# Designing a minibinder against a Terrabacteria PEP-utilizing enzymes family protein

Target sequence: MQNQLALSGEKIVEKVYPHLLHHVGLIRGEYLLRELNQNILLPNCQQFVKDYLDTICHLYSDEEVWYRFSELTNAEANILDGTKEYFDERHPLFGYRGIRRLLACPDEFQAETNVVTEVFQTNPNLSVIFLLSMMLNN

Starting minibinder: MIKEYKLPIIQIQILAKIILYEAGKIDEEELKKEIKEIYDNSGEKYDEDYFKTAYEILKELLN

Structure prediction before any mutation:
Amino acid sequence: MQNQLALSGEKIVEKVYPHLLHHVGLIRGEYLLRELNQNILLPNCQQFVKDYLDTICHLYSDEEVWYRFSELTNAEANILDGTKEYFDERHPLFGYRGIRRLLACPDEFQAETNVVTEVFQTNPNLSVIFLLSMMLNN
Amino acid sequence: MIKEYKLPIIQIQILAKIILYEAGKIDEEELKKEIKEIYDNSGEKYDEDYFKTAYEILKELLN
Repeated sequence: MQNQLALSGEKIVEKVYPHLLHHVGLIRGEYLLRELNQNILLPNCQQFVKDYLDTICHLYSDEEVWYRFSELTNAEANILDGTKEYFDERHPLFGYRGIRRLLACPDEFQAETNVVTEVFQTNPNLSVIFLLSMMLNN
Repeated sequence: MIKEYKLPIIQIQILAKIILYEAGKIDEEELKKEIKEIYDNSGEKYDEDYFKTAYEILKELLN
């Protein structure tokens, strides 16, 4: 399964290939952010994700469309335009653990939630998956 | 370890606001207002289970 949005944002919109998917079972939020190379805090990124989800939900209006909230490690998030500097390594709660970025950067989750909520208002076939990666303490 | 949650939109909305509150970004009065708006816009009846589930998820994030 490949994210069809491997190109630039404008080319991604023009090359939306939902018709090539027999079932749009899962859209991965982090793939959209990485294809645009932008953090969800940026308004352009928010609009891009909104437009993509709205397009997919409309084209597959008789089907359930699943969006999985982005989960980025700190390393992955840091290469995106607009990422706030996350905590240095001296704060163990917020270090290199992507799962804890939710608490360290709550505005990112809120922004992604706002985008999904806006799409849902006109696309009731949108459903969401929230994914948690937890620390393994052995 | 990875856990997946298939959550209704209203659950995610409530979780996001609770996380803002617990992170100190909004106060209790604003949280109550925002939660009320979420229920009003959804048309759902008040359901304490969304708050309970959100705090269960938040507790797992801290473990």

All structures and binding effects described here are computed predictions, not measurements.

## The end of the first helix

The first design combines L20S and E22Y. Binder Leu20 rests on target Pro106 and Gln110, while Glu22 has no steady partner. The sequence containing both is predicted to bind more tightly and becomes the parent sequence. Ser20 only grazes those residues, Tyr22 brushes target Leu103, and binder Lys25 gains a salt bridge to target Asp107. That charge pair may explain the gain, though neither mutation can be credited alone.

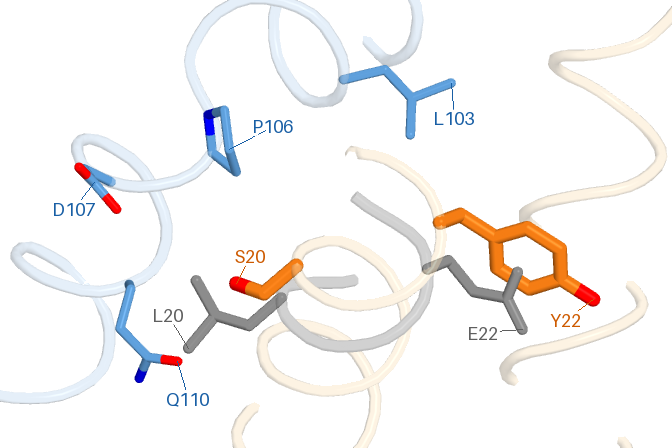
L20S and E22Y beside target Leu103, Pro106, Asp107 and Gln110, with old side chains gray, new ones orange and target residues blue. In every panel, a dashed line is a polar contact in that particular model; a bond that most other predictions lack is treated as absent in the text.

## The paired strand and nearby helix

Next come E4M and Q13G. Binder Glu4 forms a salt bridge with target Arg68 and lies against Ile129 and Leu131; Gln13 contacts target Thr113 and Thr117. Modelling suggests far poorer binding. Met4 keeps the packing without the bridge, and Gly13 barely reaches Thr113. Either loss could matter, as could glycine's tendency to destabilize helices.

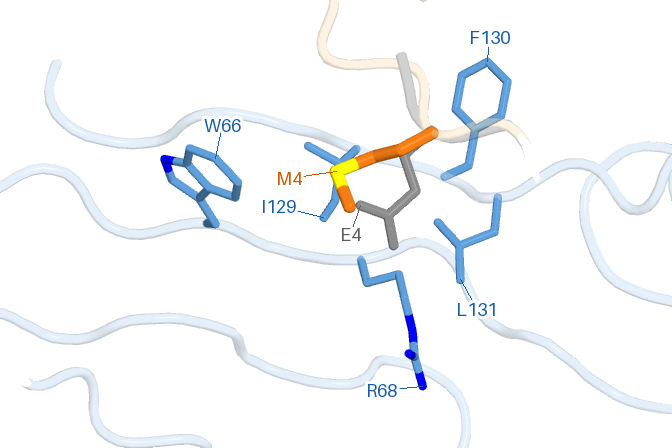
E4M with target Trp66, Arg68, Ile129, Phe130 and Leu131.

E4D shortens the same glutamate while keeping its charge. The interface is expected to become weaker. Asp4 touches only target Ile129, apparently too short to reach Arg68 or Leu131.

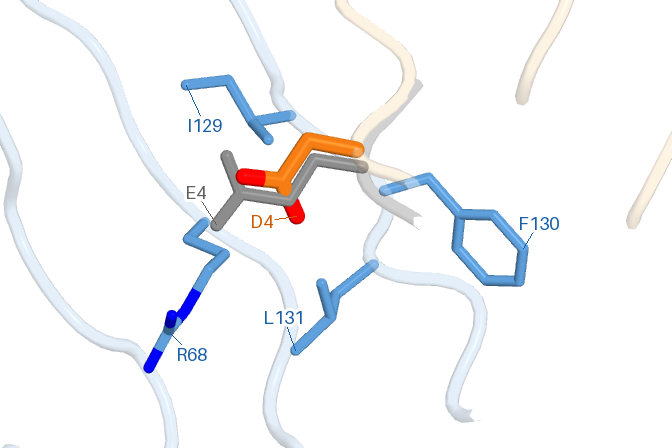
E4D with target Arg68, Ile129, Phe130 and Leu131.

Q11E adds a charge at binder Gln11, which makes no lasting target contact. It leaves predicted binding about where it was and is not kept. Glu11 also lacks a partner, which probably explains the indifference.

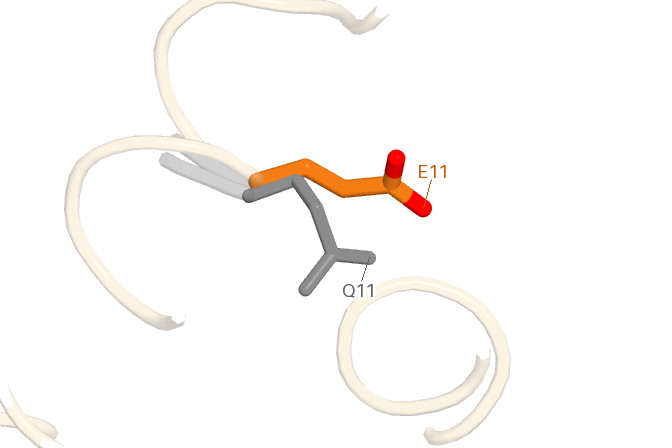
Q11E, with no target residue close enough to draw.

E4W replaces the glutamate beside target Arg68, Ile129 and Leu131 with a large aromatic group. This sequence is predicted to bind about as tightly as the parent sequence, which stays. Trp4 lies against Leu131, and binder Lys6 pairs with target Glu64. The Arg68 bridge thus seems dispensable. Since the Lys6 pair also appears with Asp4, covering Leu131 may be what distinguishes tryptophan.

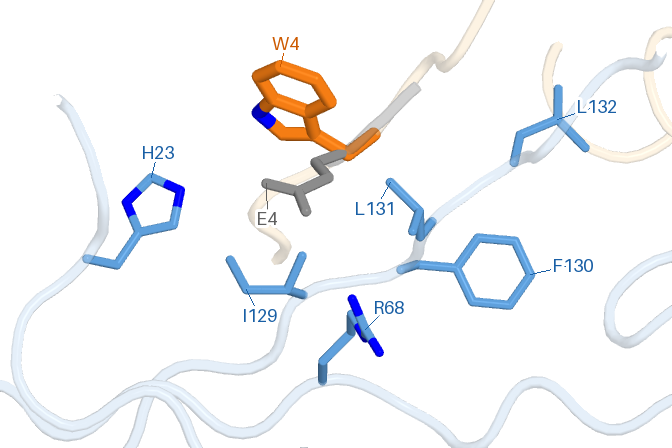
E4W with target His23, Arg68 and Ile129 through Leu132.

M1R and A16F come together. Binder Met1 contacts target Met134 and shares a backbone hydrogen bond with it, while Ala16 nestles against target Phe109, Gln110 and Thr113. The calculations suggest much poorer binding. They yield no reliable arrangement of the complex, so crowding by binder Phe16 is only a plausible guess.

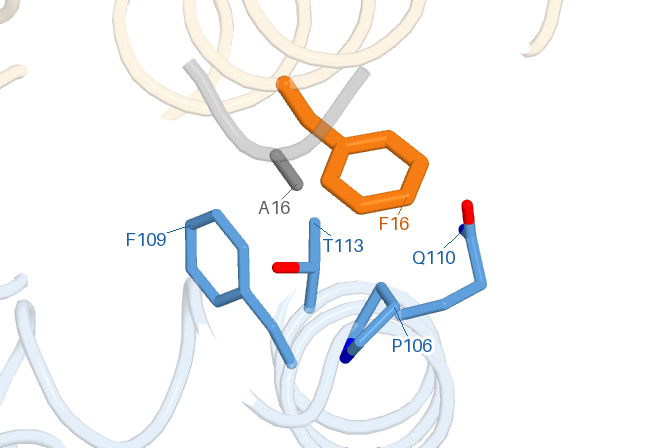
A16F with target Pro106, Phe109, Gln110 and Thr113.

Another design joins L7K and K17Y. Binder Leu7 skims target Val128 and Phe130, and Lys17 both leans on and hydrogen-bonds to target Gln110. The modelled interface becomes much weaker. Lys7 makes a backbone hydrogen bond to Val128, but Tyr17 only packs against Gln110, and binder Lys25 loses its bridge to target Asp107. These polar losses, or a new charge near hydrophobic residues, could be responsible.

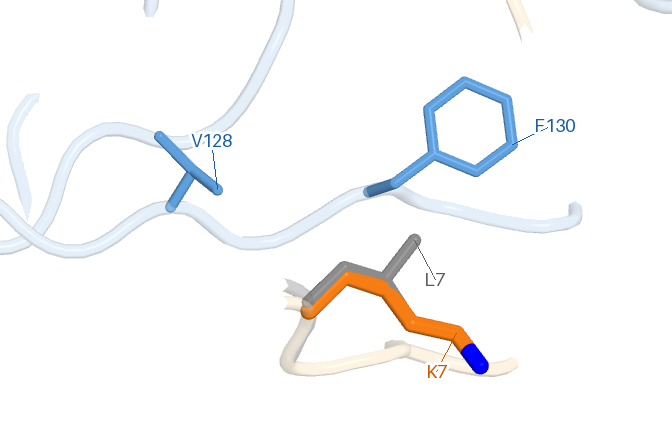
L7K with target Val128 and Phe130.

## Around target Leu103 and the binder's loops

A23G removes the methyl group that binder Ala23 sets against target Leu103 and Pro106. It shifts predicted binding favorably and joins the parent sequence. Gly23 hardly touches either residue, while binder Ile57 gains contact with target Phe130. The contacts offer no clear explanation, though glycine often suits the end of a helix.

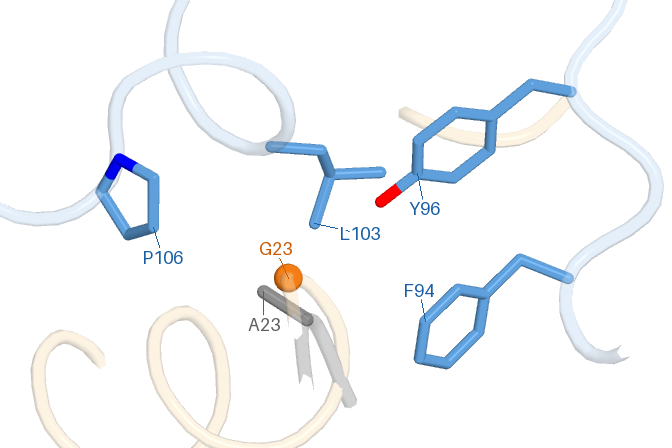
A23G with target Phe94, Tyr96, Leu103 and Pro106.

I19V and L58A trim two hydrophobic side chains. Binder Ile19 sits on target Leu102 and Phe109; Leu58 has no persistent target contact. The resulting sequence is predicted to bind more loosely. Val19 keeps both partners and adds Pro106, Ala58 stays clear, and binder Glu4 loses its salt bridge. The smaller residues may support the binder's own fold less well.

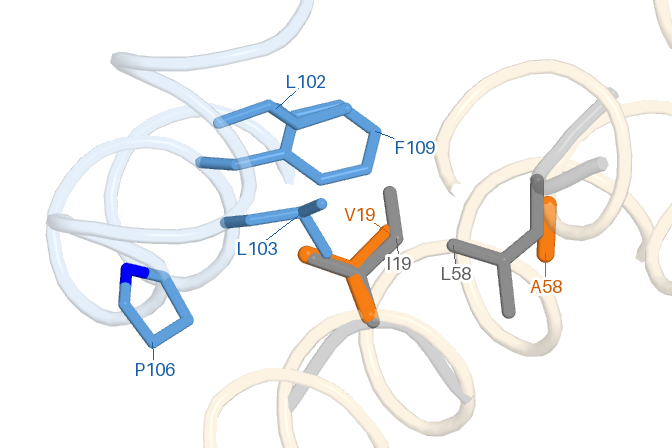
I19V and L58A with target Leu102, Leu103, Pro106 and Phe109.

D47L alters binder Asp47, a loop residue with no steady hold on the target. Modelling suggests poorer binding. Leu47 gains no partner, while binder Glu4 loses its bridge and Ile57 leaves target Phe130. Any effect is presumably indirect, perhaps through the loop's shape.

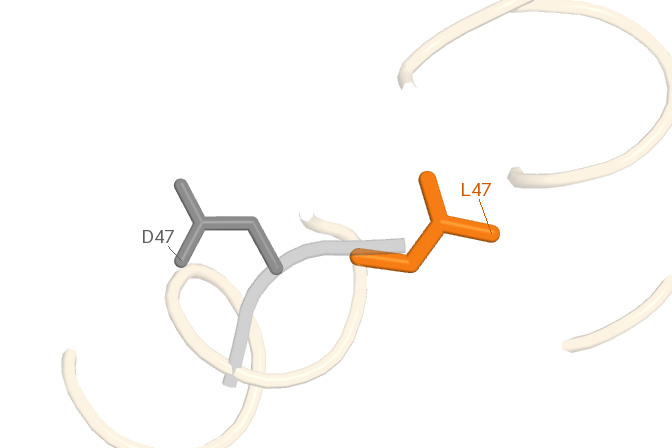
D47L, with no target residue near enough to show.

## Near target Gln110 and the strand's tip

K17H replaces the binder lysine that packs against and hydrogen-bonds to target Gln110. The interface is expected to weaken greatly. His17 keeps a hydrogen bond but not the packing, and the salt bridges from binder Glu4 and Lys25 disappear. A hydrogen bond alone appears insufficient.

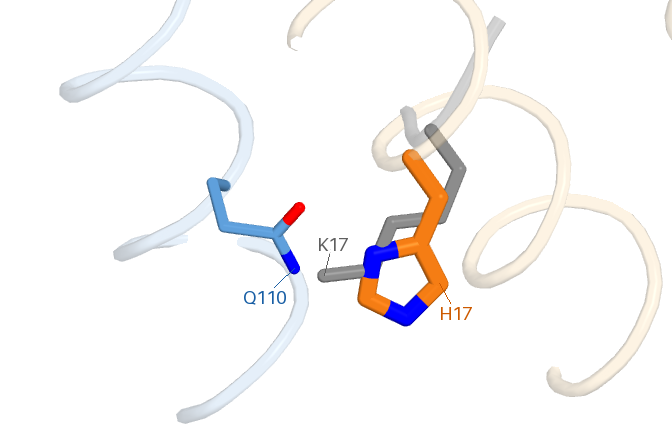
K17H with target Gln110.

K17A cuts that lysine back to a methyl group. It shifts predicted binding unfavorably, though less than histidine does. Ala17 scarcely reaches target Gln110. Lysine's long, flexible chain and charged tip seem to suit this site, and a rigid ring may be more disruptive than a gap.

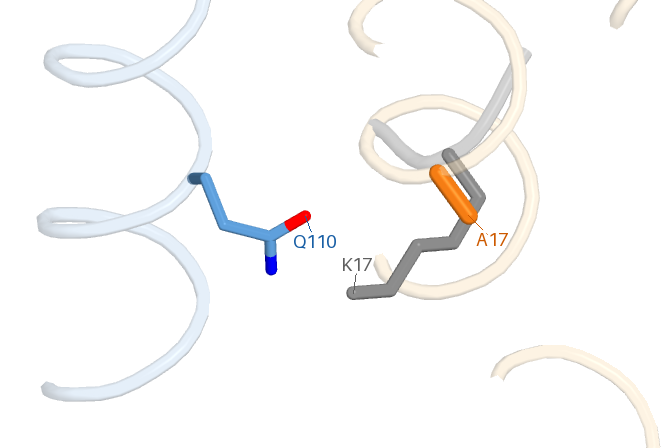
K17A with target Gln110.

One design carries I2Q, K17Y and E60G. Binder Ile2 lies on target Leu131 and Ser133, Lys17 holds target Gln110, and Glu60 grazes target Met134. This sequence is predicted to bind far more loosely. No trustworthy bound structure emerges, and the mutations cannot be separated, although the result fits the other Lys17 replacements.

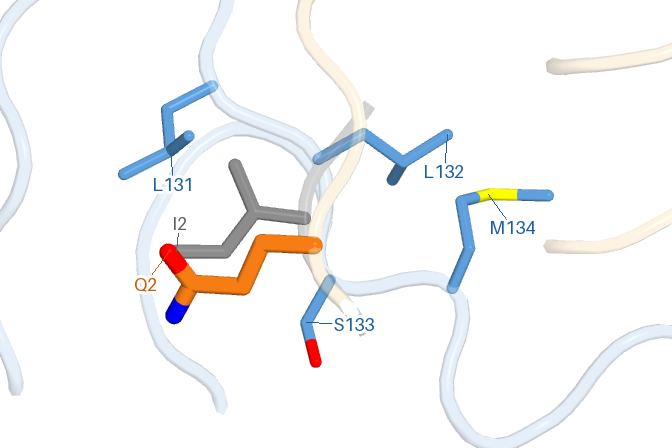
I2Q with target Leu131, Leu132, Ser133 and Met134.

M1Y accompanies A16S. Binder Met1 bonds through its backbone to target Met134, and Ala16 fits against target Phe109, Gln110 and Thr113. The calculations suggest much poorer binding. Yet Tyr1 adds packing on target Met134 and Leu136, and Ser16 hydrogen-bonds to Gln110. Binder Ile12 loses target Thr113 and Val128, and Ile57 loses Phe130, so the new contacts may come at the expense of central packing.

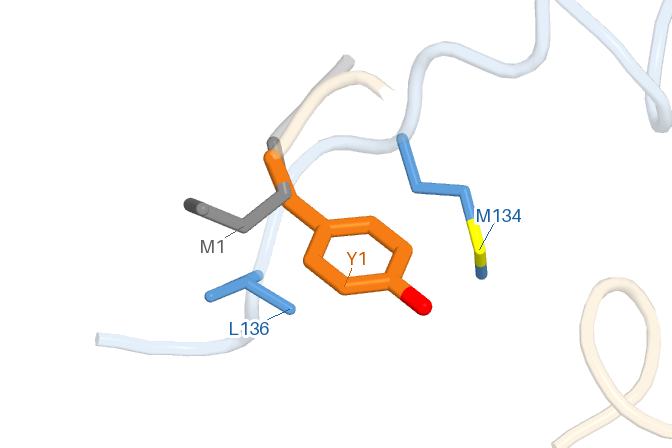
M1Y with target Met134 and Leu136.

## The hydrophobic center and adjoining strand

I19F enlarges the binder isoleucine resting on target Leu102 and Phe109. The modelled interface becomes weaker. Phe19 keeps Phe109 but trades Leu102 for target Ile99 and Leu103, and binder Glu4 loses its bridge. The ring probably fits this space less well than isoleucine.

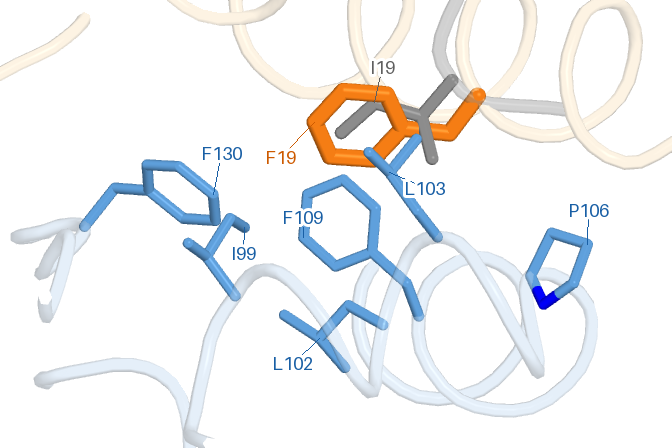
I19F with target Ile99, Leu102, Leu103, Pro106, Phe109 and Phe130.

E4D returns, now alongside Gly23, with binder Glu4 again contacting target Arg68, Ile129 and Leu131. It shifts predicted binding unfavorably. Asp4 retains only Ile129, reinforcing the inference that charge cannot substitute for reach.

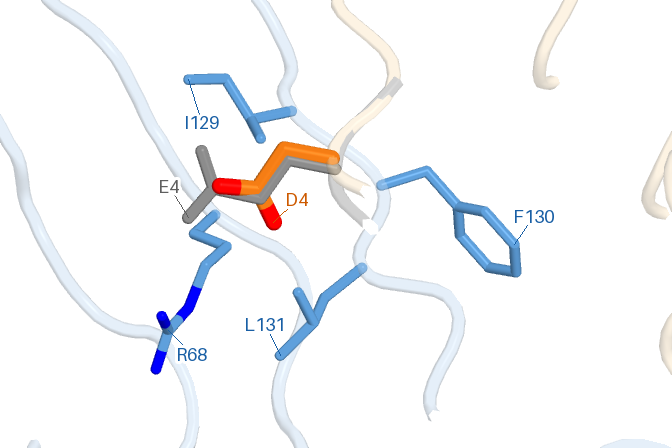
E4D beside target Arg68, Ile129, Phe130 and Leu131.

I12Q is paired with E60H. Binder Ile12 sits among target Phe69, Thr113, Val128 and Phe130, while Glu60 just touches target Met134. This sequence is predicted to bind far more loosely. Gln12 hydrogen-bonds to Thr113 but loses Val128 and Phe130; His60 settles against target Leu132 and Met134. A polar amide in a largely hydrophobic pocket is the likelier cause, though it is not tested alone.

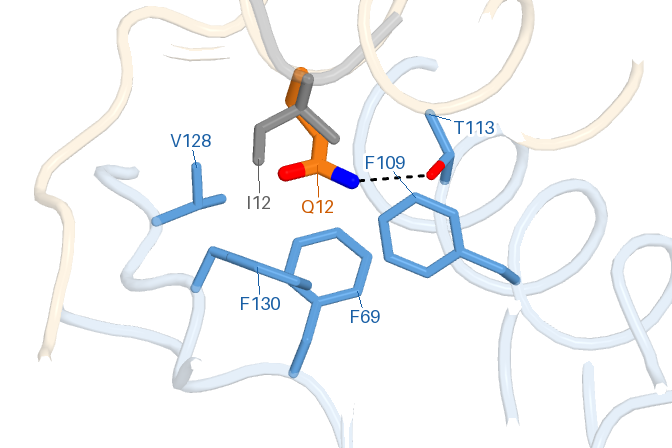
I12Q with target Phe69, Phe109, Thr113, Val128 and Phe130.

L15M changes the binder leucine lying across target Phe109 and Phe130. Modelling suggests essentially unchanged binding, and the parent sequence stays. Met15 contacts only Phe130, but a similarly sized hydrophobic chain apparently serves about as well.

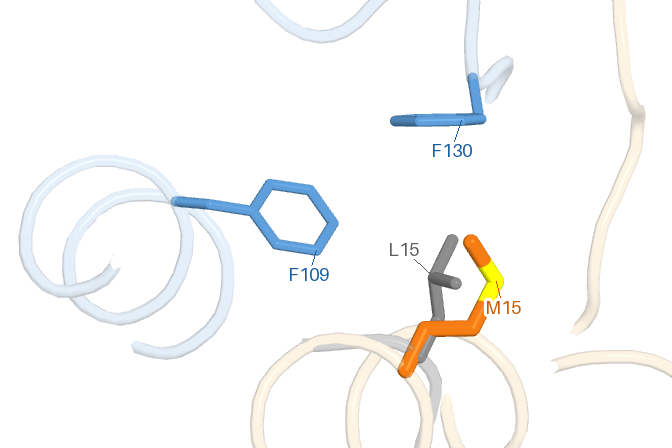
L15M with target Phe109 and Phe130.

P8K, Y50H and L61I arrive together. Binder Pro8 and Tyr50 have no stable target contacts, and Leu61 touches target Leu132. The interface is expected to become stronger, and all three are kept. Lys8 and His50 remain without partners, whereas Ile61 reaches target Arg100, Leu102 and Leu103 as well as Leu132. This broader packing is a plausible cause, but the other mutations could contribute through the fold.

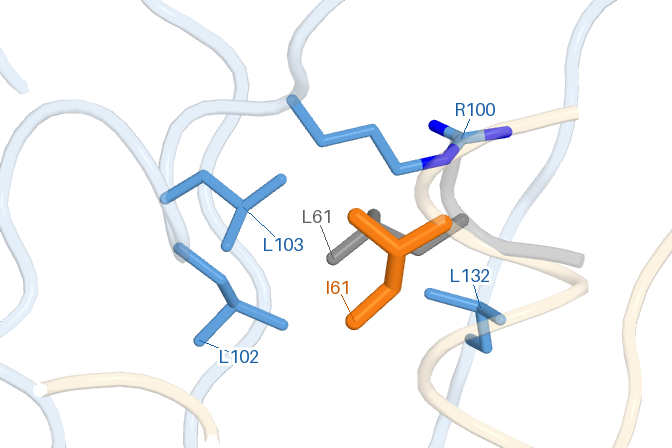
L61I with target Arg100, Leu102, Leu103 and Leu132.

## The whole interface

The best design carries P8K, L20S, E22Y, A23G, Y50H and L61I. It is predicted to bind far better than the starting minibinder, with a confidently modelled interface.

Final sequence: MIKEYKLKIIQIQILAKIISYYGGKIDEEELKKEIKEIYDNSGEKYDEDHFKTAYEILKEILN

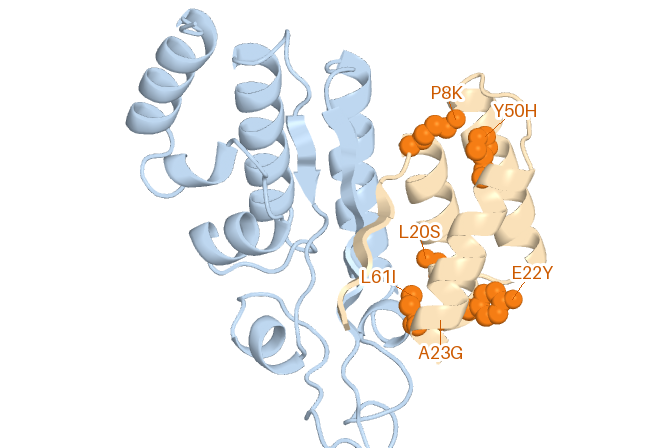
The final complex, with the target pale blue, the binder pale orange and side chains that differ from the start as orange spheres.

The predictions favor a binder strand whose positions 1, 3, 5 and 7 pair through the backbone with target Met134, Leu132, Phe130 and Val128. Position 4 appears to need enough reach to cover target Leu131, as glutamate and tryptophan do. Its salt bridge is absent from the final model.

Beside the strand, the favored designs present hydrophobic side chains: binder Ile9 against target Thr117, Phe120 and Val128; Ile12 and leucine or methionine at 15 around the target's phenylalanines; Ile19 against target Leu102 and Phe109; and Ile57 and Ile61 around target Phe130 and Leu132. They keep a small alanine at binder position 16, Lys17 against target Gln110, Lys25 paired with target Asp107, and glycine at 23.

The predictions disfavor aspartate at binder position 4, histidine or alanine at 17, phenylalanine at 19 and leucine in the loop at 47. They also caution against a polar residue at 12, replacing Ala16 and glycine within helices, although those mutations appear only in combinations.